The binder covers a largely helical surface of the target, a Lin1244/Lin1753 domain-containing protein from the Terrabacteria group. The site also takes in loop and strand residues, and it mixes aromatic rings and prolines with polar and charged side chains.

Target sequence: MATRGGGVYFPVDAGFCDTQAARQVTRRYGAEGFLAYVRLLCMLLREDGGRLSVGLDEDWEDIADQVGLDCDATRGVVSCLAHYGALVVEDGTLFSPLVSSGIAAREDISEKRRAAAQARWERMNAARKEKKEG

The starting design, a 94-residue minibinder: PSLFEIVASLLKQLYAAEDPEEKENLFGELSGLLYRIMQEQNNFSLDELKEIIELGEKAIEKKKDDPSVKALKYDIIGIKFYEKGAKADAEAAQ

Modelled complex:
């Protein structure tokens, strides 16, 4: 689903694995905890607006199934990541500041590009009408 | 200058900026640097994090009508949650 400047992805640069969130989730929950973190980011990237519902126990069961952990471990992983600012649980929703910031930036760029394309289309149509009449 | 000093200066510049091109450049530069703050969390004191949050919130309120501010809001939220956790860790260690 990648587009120019708006692909569905998150950055994995040299520092990603060395953040406190990545280190602590790996320390406390092992490689499976780190994998769950990556899976959570992928889940968030697929959601419109980058948010998952976590207001119900059923929501946590659905997340746990997708990340490959039991519910208690999943809640623990999310709590650990939230402690270090990698995830946020607020008003019954889960999001990542990194993912949400990227979505917002891409939406802003897309809006600007759409407006520019519409302006070009209108100029082209006006010019074509003048040429056919002249 | 340190990463803290650079980011603090850019947030102050964003607060004051009115030129659209200058604002767009500042938003872009801040996005990359705020991401680096999250990567280098151990290199910042609680006082430094608190100041970045305060400067960020001032710039966000001043620029609240600019659509580009939305990404900055999320960047500052990430730093706020980290600062909250770091403060709790420091208090537990006492």

The binder's second helix runs past target P11, D13, T19 and Q20. Its fourth helix stretches from target D108 and S101, across F95, to H83 and Y84. All structures and binding outcomes here are computed predictions, not measurements.

The first candidate changes binder Q to F at position 41, and it ranks far lower than the starting design. Q41, on the second helix, rests against target Q20 and hydrogen bonds to the backbone of target Q20 and Y84. Phenylalanine cannot make those bonds, which may be why the mutant has no reliable placement on the target.

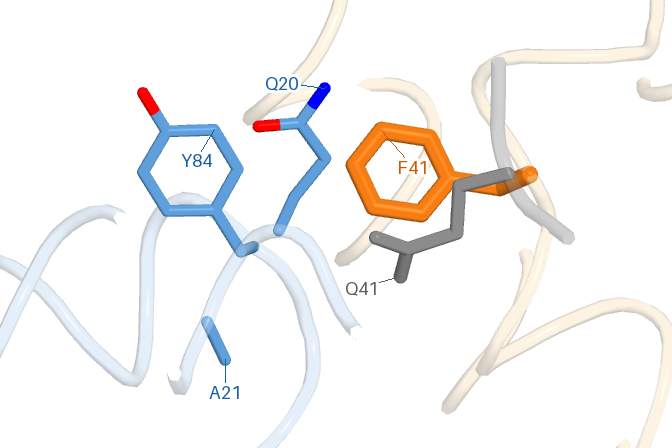
Q to F at position 41, overlaid on the earlier pose, with the old side chain gray, the new one orange and target Q20, A21 and Y84 blue. These views use one predicted model apiece and draw its polar contacts as dashes; the discussion ignores those that don't recur across predictions.

Mutating D to A at position 89 comes out behind in the prediction. D89, on the fourth helix, lies against target H83 and hydrogen bonds to it. Alanine has neither the reach nor the carboxylate for that bond, and the modelled complex becomes uncertain.

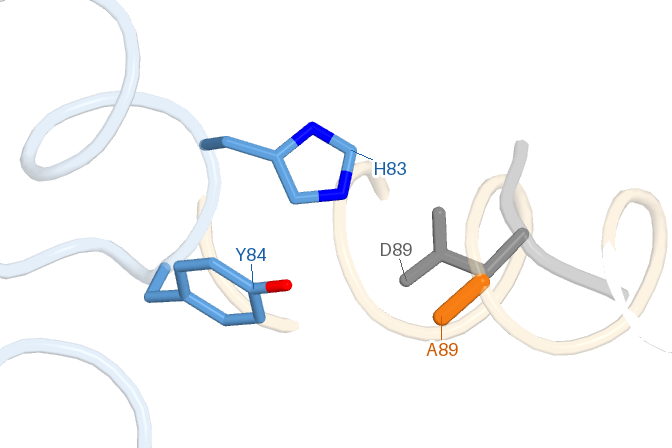
D to A at position 89, overlaid on the earlier pose beside target H83 and Y84.

A change of Y to D at position 74 is computed to be unfavorable. Y74, on the fourth helix, spreads over target F95, P97, S100 and S101. A short, charged aspartate probably covers this partly nonpolar patch poorly, though its own contacts cannot be assigned with confidence.

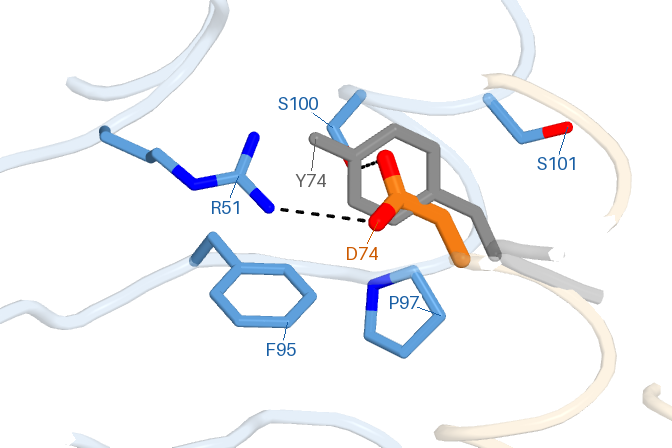
Y to D at position 74, with target R51, F95, P97, S100 and S101.

The next candidate combines Y to H at position 35, N to D at position 42 and Y to L at position 74, and predicted binding is greatly reduced. On the second helix, Y35 touches target P11 and L98 and hydrogen bonds to D13, while N42 hydrogen bonds to target Q20. These side chains change along with the ring that covers target F95, and no dependable pose emerges, so the loss cannot be divided among them.

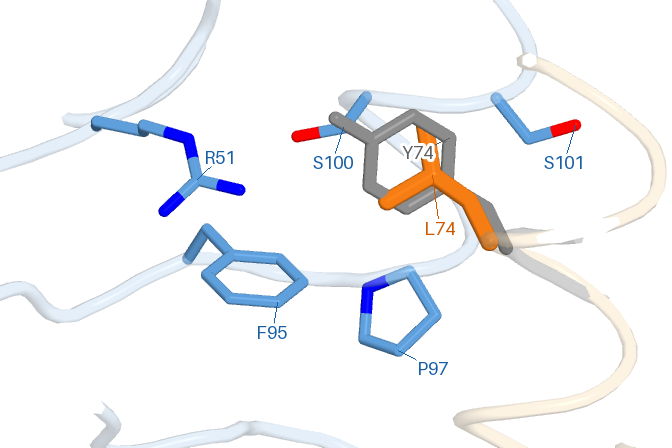
Y to L at position 74 in the combined candidate, with target R51, F95, P97 and S101.

With Y to L at position 82, the design ranks lower. Y82, on the fourth helix, leans on target Y84. Leucine is hydrophobic but lacks a flat aromatic face, which may matter against another ring; the prediction leaves its placement unsettled.

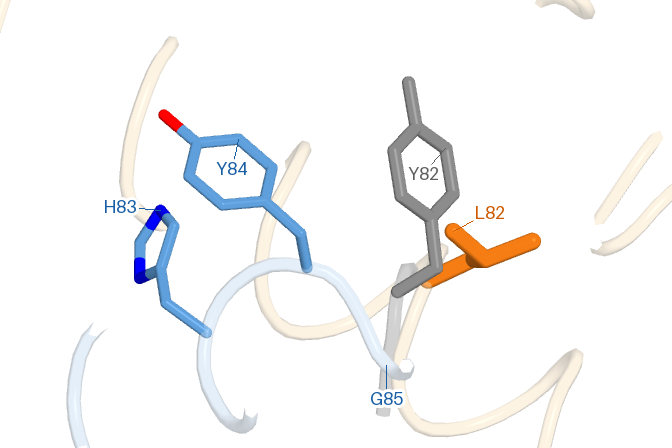
Y to L at position 82, with target H83, Y84 and G85.

Together, M to T at position 38, Y to N at position 74 and G to A at position 78 come out far behind. Binder M38 sits against target G85, binder Y74 covers the F95 patch, and binder G78 only grazes target G85 and P97. Lost nonpolar surface or new crowding could each contribute, but the mutations are not separated and the resulting pose is unreliable.

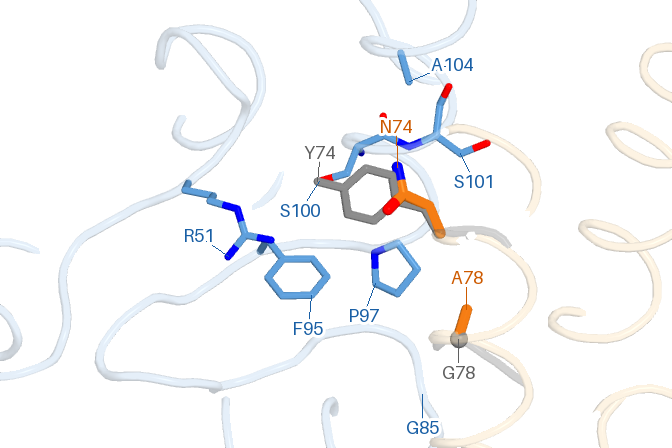
Y to N at position 74 and G to A at position 78, overlaid on the earlier pose near target G85, F95 and P97.

Changing D to Q at position 89 is expected to reduce affinity sharply. Glutamine can form hydrogen bonds, yet no trustworthy contact replaces the one with target H83. Taken with the alanine result, this suggests that aspartate's charge or particular length matters more than polarity alone.

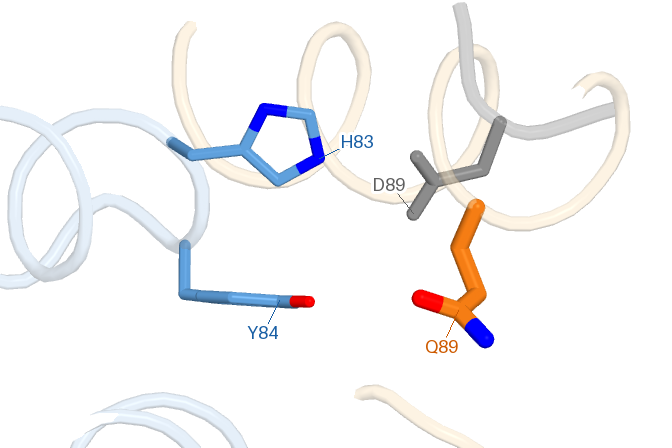
D to Q at position 89, overlaid on the earlier pose beside target H83 and Y84.

The mutation G to I at position 78 is computed to be strongly unfavorable. Glycine makes only glancing contact with target G85 and P97, but that need not mean there is room to fill. A branched side chain may hold the fourth helix away from the target, which would fit the lack of a well-defined complex.

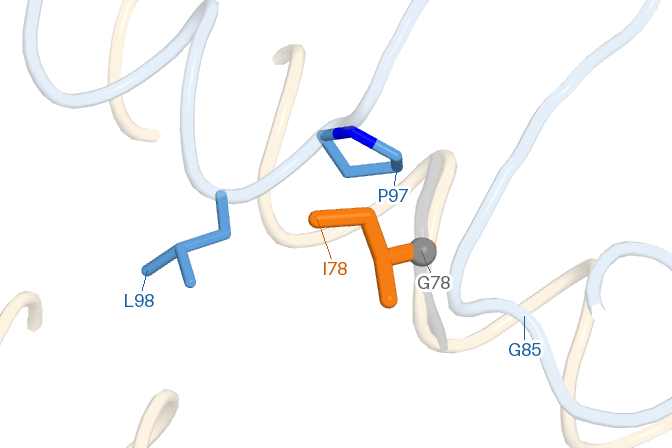
G to I at position 78, overlaid on the earlier pose near target G85, P97 and L98.

A candidate with Y to V at position 82 ranks far lower. The contact with target Y84 again gives way to an uncertain pose. Valine is shorter than leucine and fares worse, so reach may count here as well as ring shape, and valine's weaker preference for helices may add to the cost.

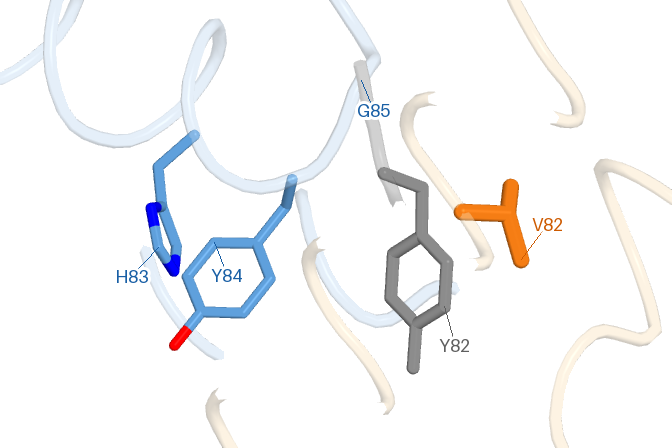
Y to V at position 82, with target H83, Y84 and G85.

On its own, Y to L at position 74 comes out far behind in the prediction. It is therefore enough to cause a large loss like that of the earlier combination, although its partners there are not shown to be harmless. The binder is not placed reliably, and hydrophobicity alone seems insufficient against target F95 and P97.

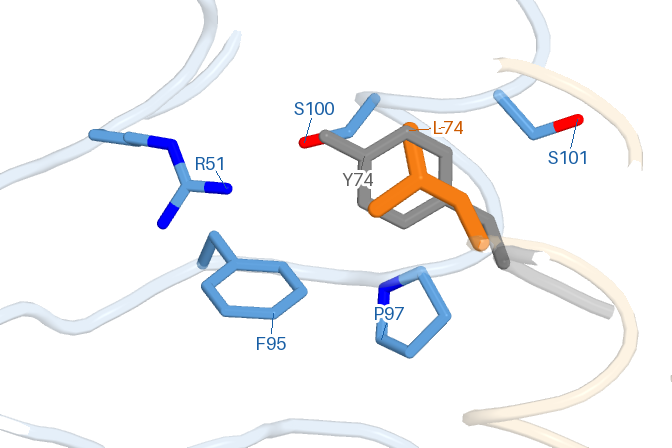
Y to L at position 74 alone, with target R51, F95, P97, S100 and S101.

With Y to Q at position 74, predicted binding is greatly reduced. No clear arrangement replaces the ring's contacts with target F95, P97, S100 and S101. Charged, aliphatic and neutral polar substitutes all lose, pointing to a need for tyrosine's broad ring; the contacts do not explain why aspartate loses least.

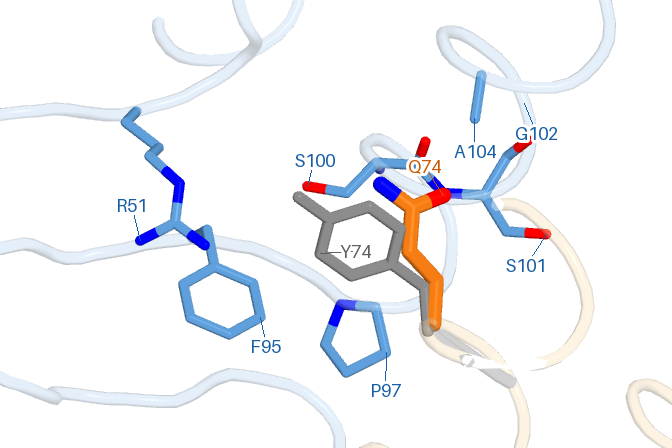
Y to Q at position 74, overlaid on the earlier pose near target R51, F95, P97 and S101.

Mutating G to Y at position 85 ranks far lower. Binder G85 hydrogen bonds through its backbone to target H83, which requires a close approach by the fourth helix. A bulky ring plausibly obstructs that approach, and the mutant finds no convincing fit.

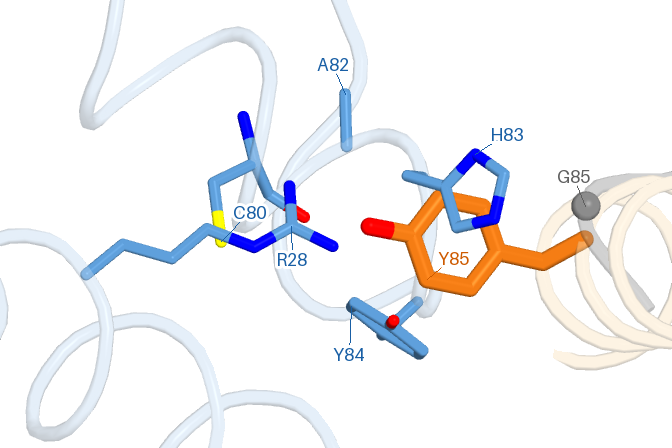
G to Y at position 85, overlaid on the earlier pose near target R28, H83 and Y84.

A change of Q to Y at position 39 comes out far ahead in the prediction. Q39, on the second helix, hydrogen bonds to target D13 and touches T19. Tyrosine instead lies against target D13, G15 and F16 and hydrogen bonds to the backbone of P11, so it likely suits this loop by offering both a broad face and a polar tip.

Elsewhere, binder Y74 and D89 gain hydrogen bonds to target R51 and Y84, respectively, and binder A71 meets target A104. Binder M38 leaves target G85, while target Q20 loses its packing with binder Q41 and its hydrogen bond with N42. This candidate becomes the best design so far, and Y39 is carried forward.

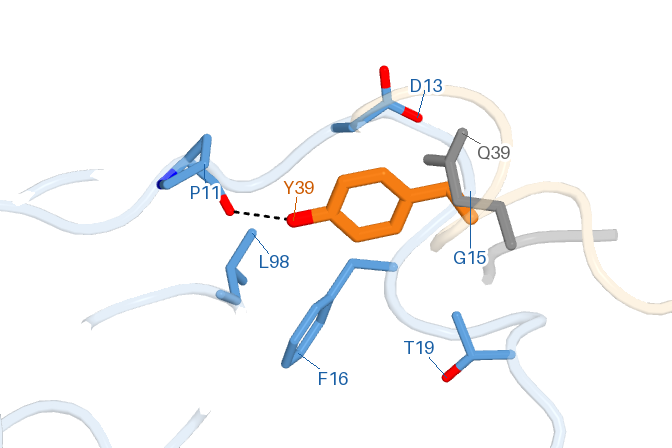
Q to Y at position 39, with target P11, D13, G15, F16 and T19.

Added to that design, F to N at position 81 is expected to enhance affinity. F81, on the fourth helix, rests on target V88, whereas asparagine only brushes target H83, Y84, G85 and V88. Binder D89 now settles against target Y84, and binder N42 stops touching Q20. A smaller side chain may let the helix seat better, though the contacts give no firm explanation. N81 joins Y39 in the best design so far.

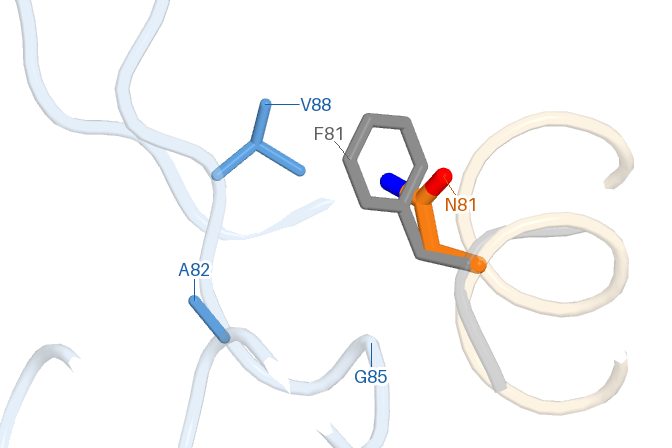
F to N at position 81, with target A82, G85 and V88.

Combining A to M at position 71, Y to Q at position 82 and D to V at position 89 is computed to be strongly unfavorable. In the best design so far, A71 fits against target A104 and A105, with a backbone hydrogen bond to S101. Binder Y82 contacts target Q20 and Y84, and binder D89 hydrogen bonds to H83 and Y84. Crowding by methionine, loss of the ring and loss of the carboxylate are all possible causes, and the uncertain pose cannot distinguish them.

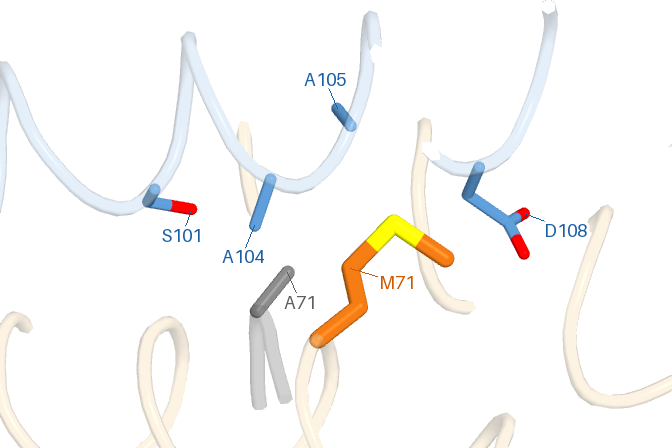
A to M at position 71, with target S101, A104, A105 and D108.

With Y to R at position 39, predicted binding is essentially unchanged. Arginine keeps the hydrogen bond to the target P11 backbone and the contacts with D13, G15 and F16, and it adds a salt bridge to D13. A long side chain ending in a hydrogen bond donor seems to be what counts, with no evident net gain from charge. Y39 stays.

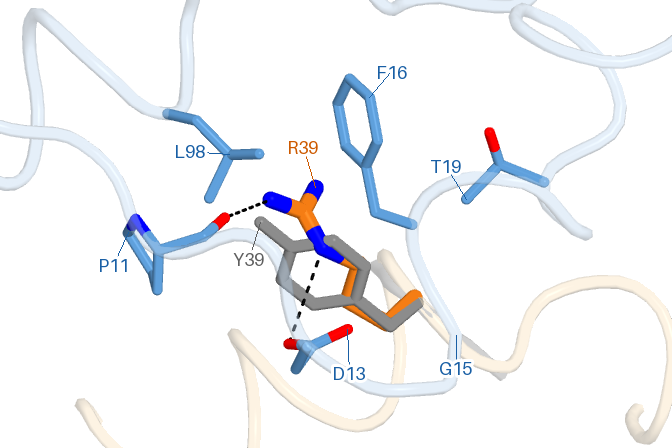
Y to R at position 39, with target P11, D13, G15 and F16.

A candidate carrying Y to M at position 35, N to E at position 42 and D to Q at position 75 ranks higher. Methionine keeps tyrosine's nonpolar contacts with target P11 and L98 but drops one with R4. Binder N42, which by now hydrogen bonds to the backbone of target D18, gives way to a longer glutamate that lies on target Q20 and forms a salt bridge with R23. Binder D75 has a salt bridge to target R4 and a hydrogen bond to S101, whereas glutamine scarcely reaches S101.

Across the interface, binder M38 gains contact with target P97, Y39 trades target L98 for T19, and Y82 gains a hydrogen bond to target Q20. The hydrogen bonds from binder A71 to target S101 and from binder D89 to target Y84 disappear. The new charge pair may help, but no mutation can be credited alone, and all three are carried forward.

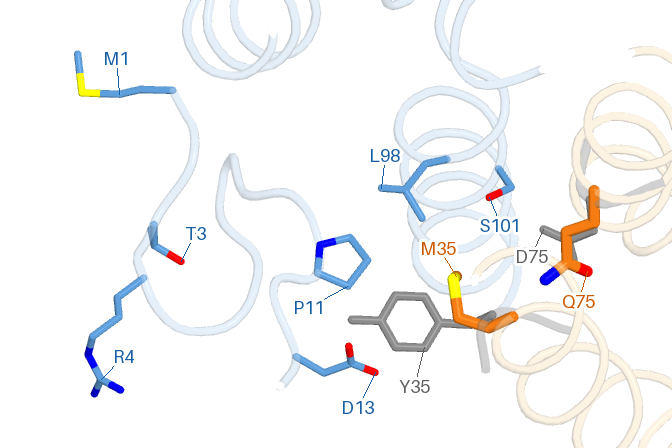
Y to M at position 35 and D to Q at position 75, with target R4, P11, L98 and S101.

Changing N to D at position 81 comes out far behind the best design so far. Both side chains only skim target H83, G85 and V88, with aspartate also near L87, and farther along the helix binder K70 loses its salt bridge to target E107. The local contacts hardly account for so large a drop. Since the shapes are similar, a plausible cost is a negative charge held near the target without a partner. N81 is retained.

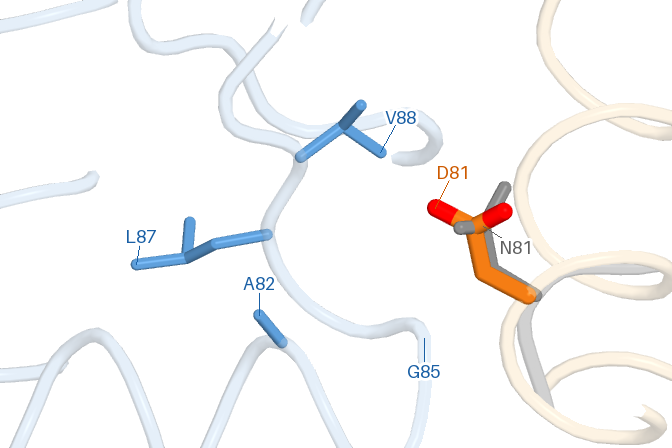
N to D at position 81, with target A82, G85, L87 and V88.

The best design overall carries Y to M at position 35, Q to Y at position 39, N to E at position 42, D to Q at position 75 and F to N at position 81. It ranks far higher than the starting design, and its interface is predicted with confidence.

Final sequence: PSLFEIVASLLKQLYAAEDPEEKENLFGELSGLLMRIMYEQENFSLDELKEIIELGEKAIEKKKDDPSVKALKYQIIGIKNYEKGAKADAEAAQ

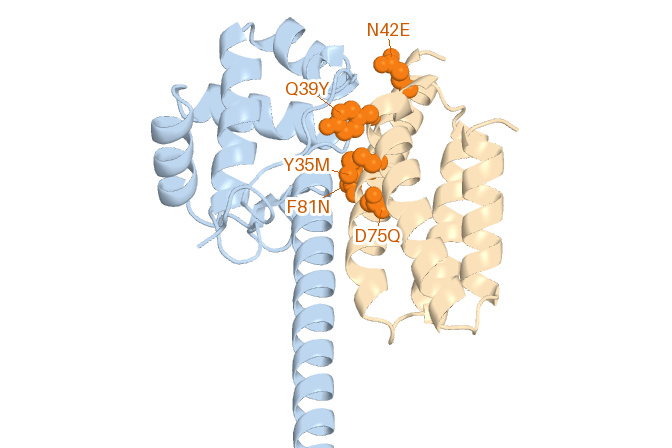
The final complex, with the target pale blue, the binder pale orange and the side chains that differ from the start as orange spheres.

On the binder's second helix, the predictions favor a long side chain at position 39, tyrosine or arginine, that lies along target D13, G15 and F16 and donates a hydrogen bond to the P11 backbone. Methionine at position 35, against target P11 and L98, and glutamate at position 42, paired with target R23, are supported only as a set with glutamine at position 75. At position 41, glutamine is much preferred to phenylalanine.

On the fourth helix, the predictions favor tyrosine at position 74 over target F95, tyrosine at position 82 against target Q20 and Y84, and aspartate at position 89 beside target H83. Position 81 does best with the small, neutral asparagine. Binder S68, K70, A71 and I77 complete the modelled interface, though none is tested alone. The changes to avoid, all expected to reduce affinity, are trading the rings at positions 74 and 82 for smaller side chains, removing the carboxylate at position 89, putting bulk in place of the glycines at positions 78 and 85, and placing a negative charge at position 81.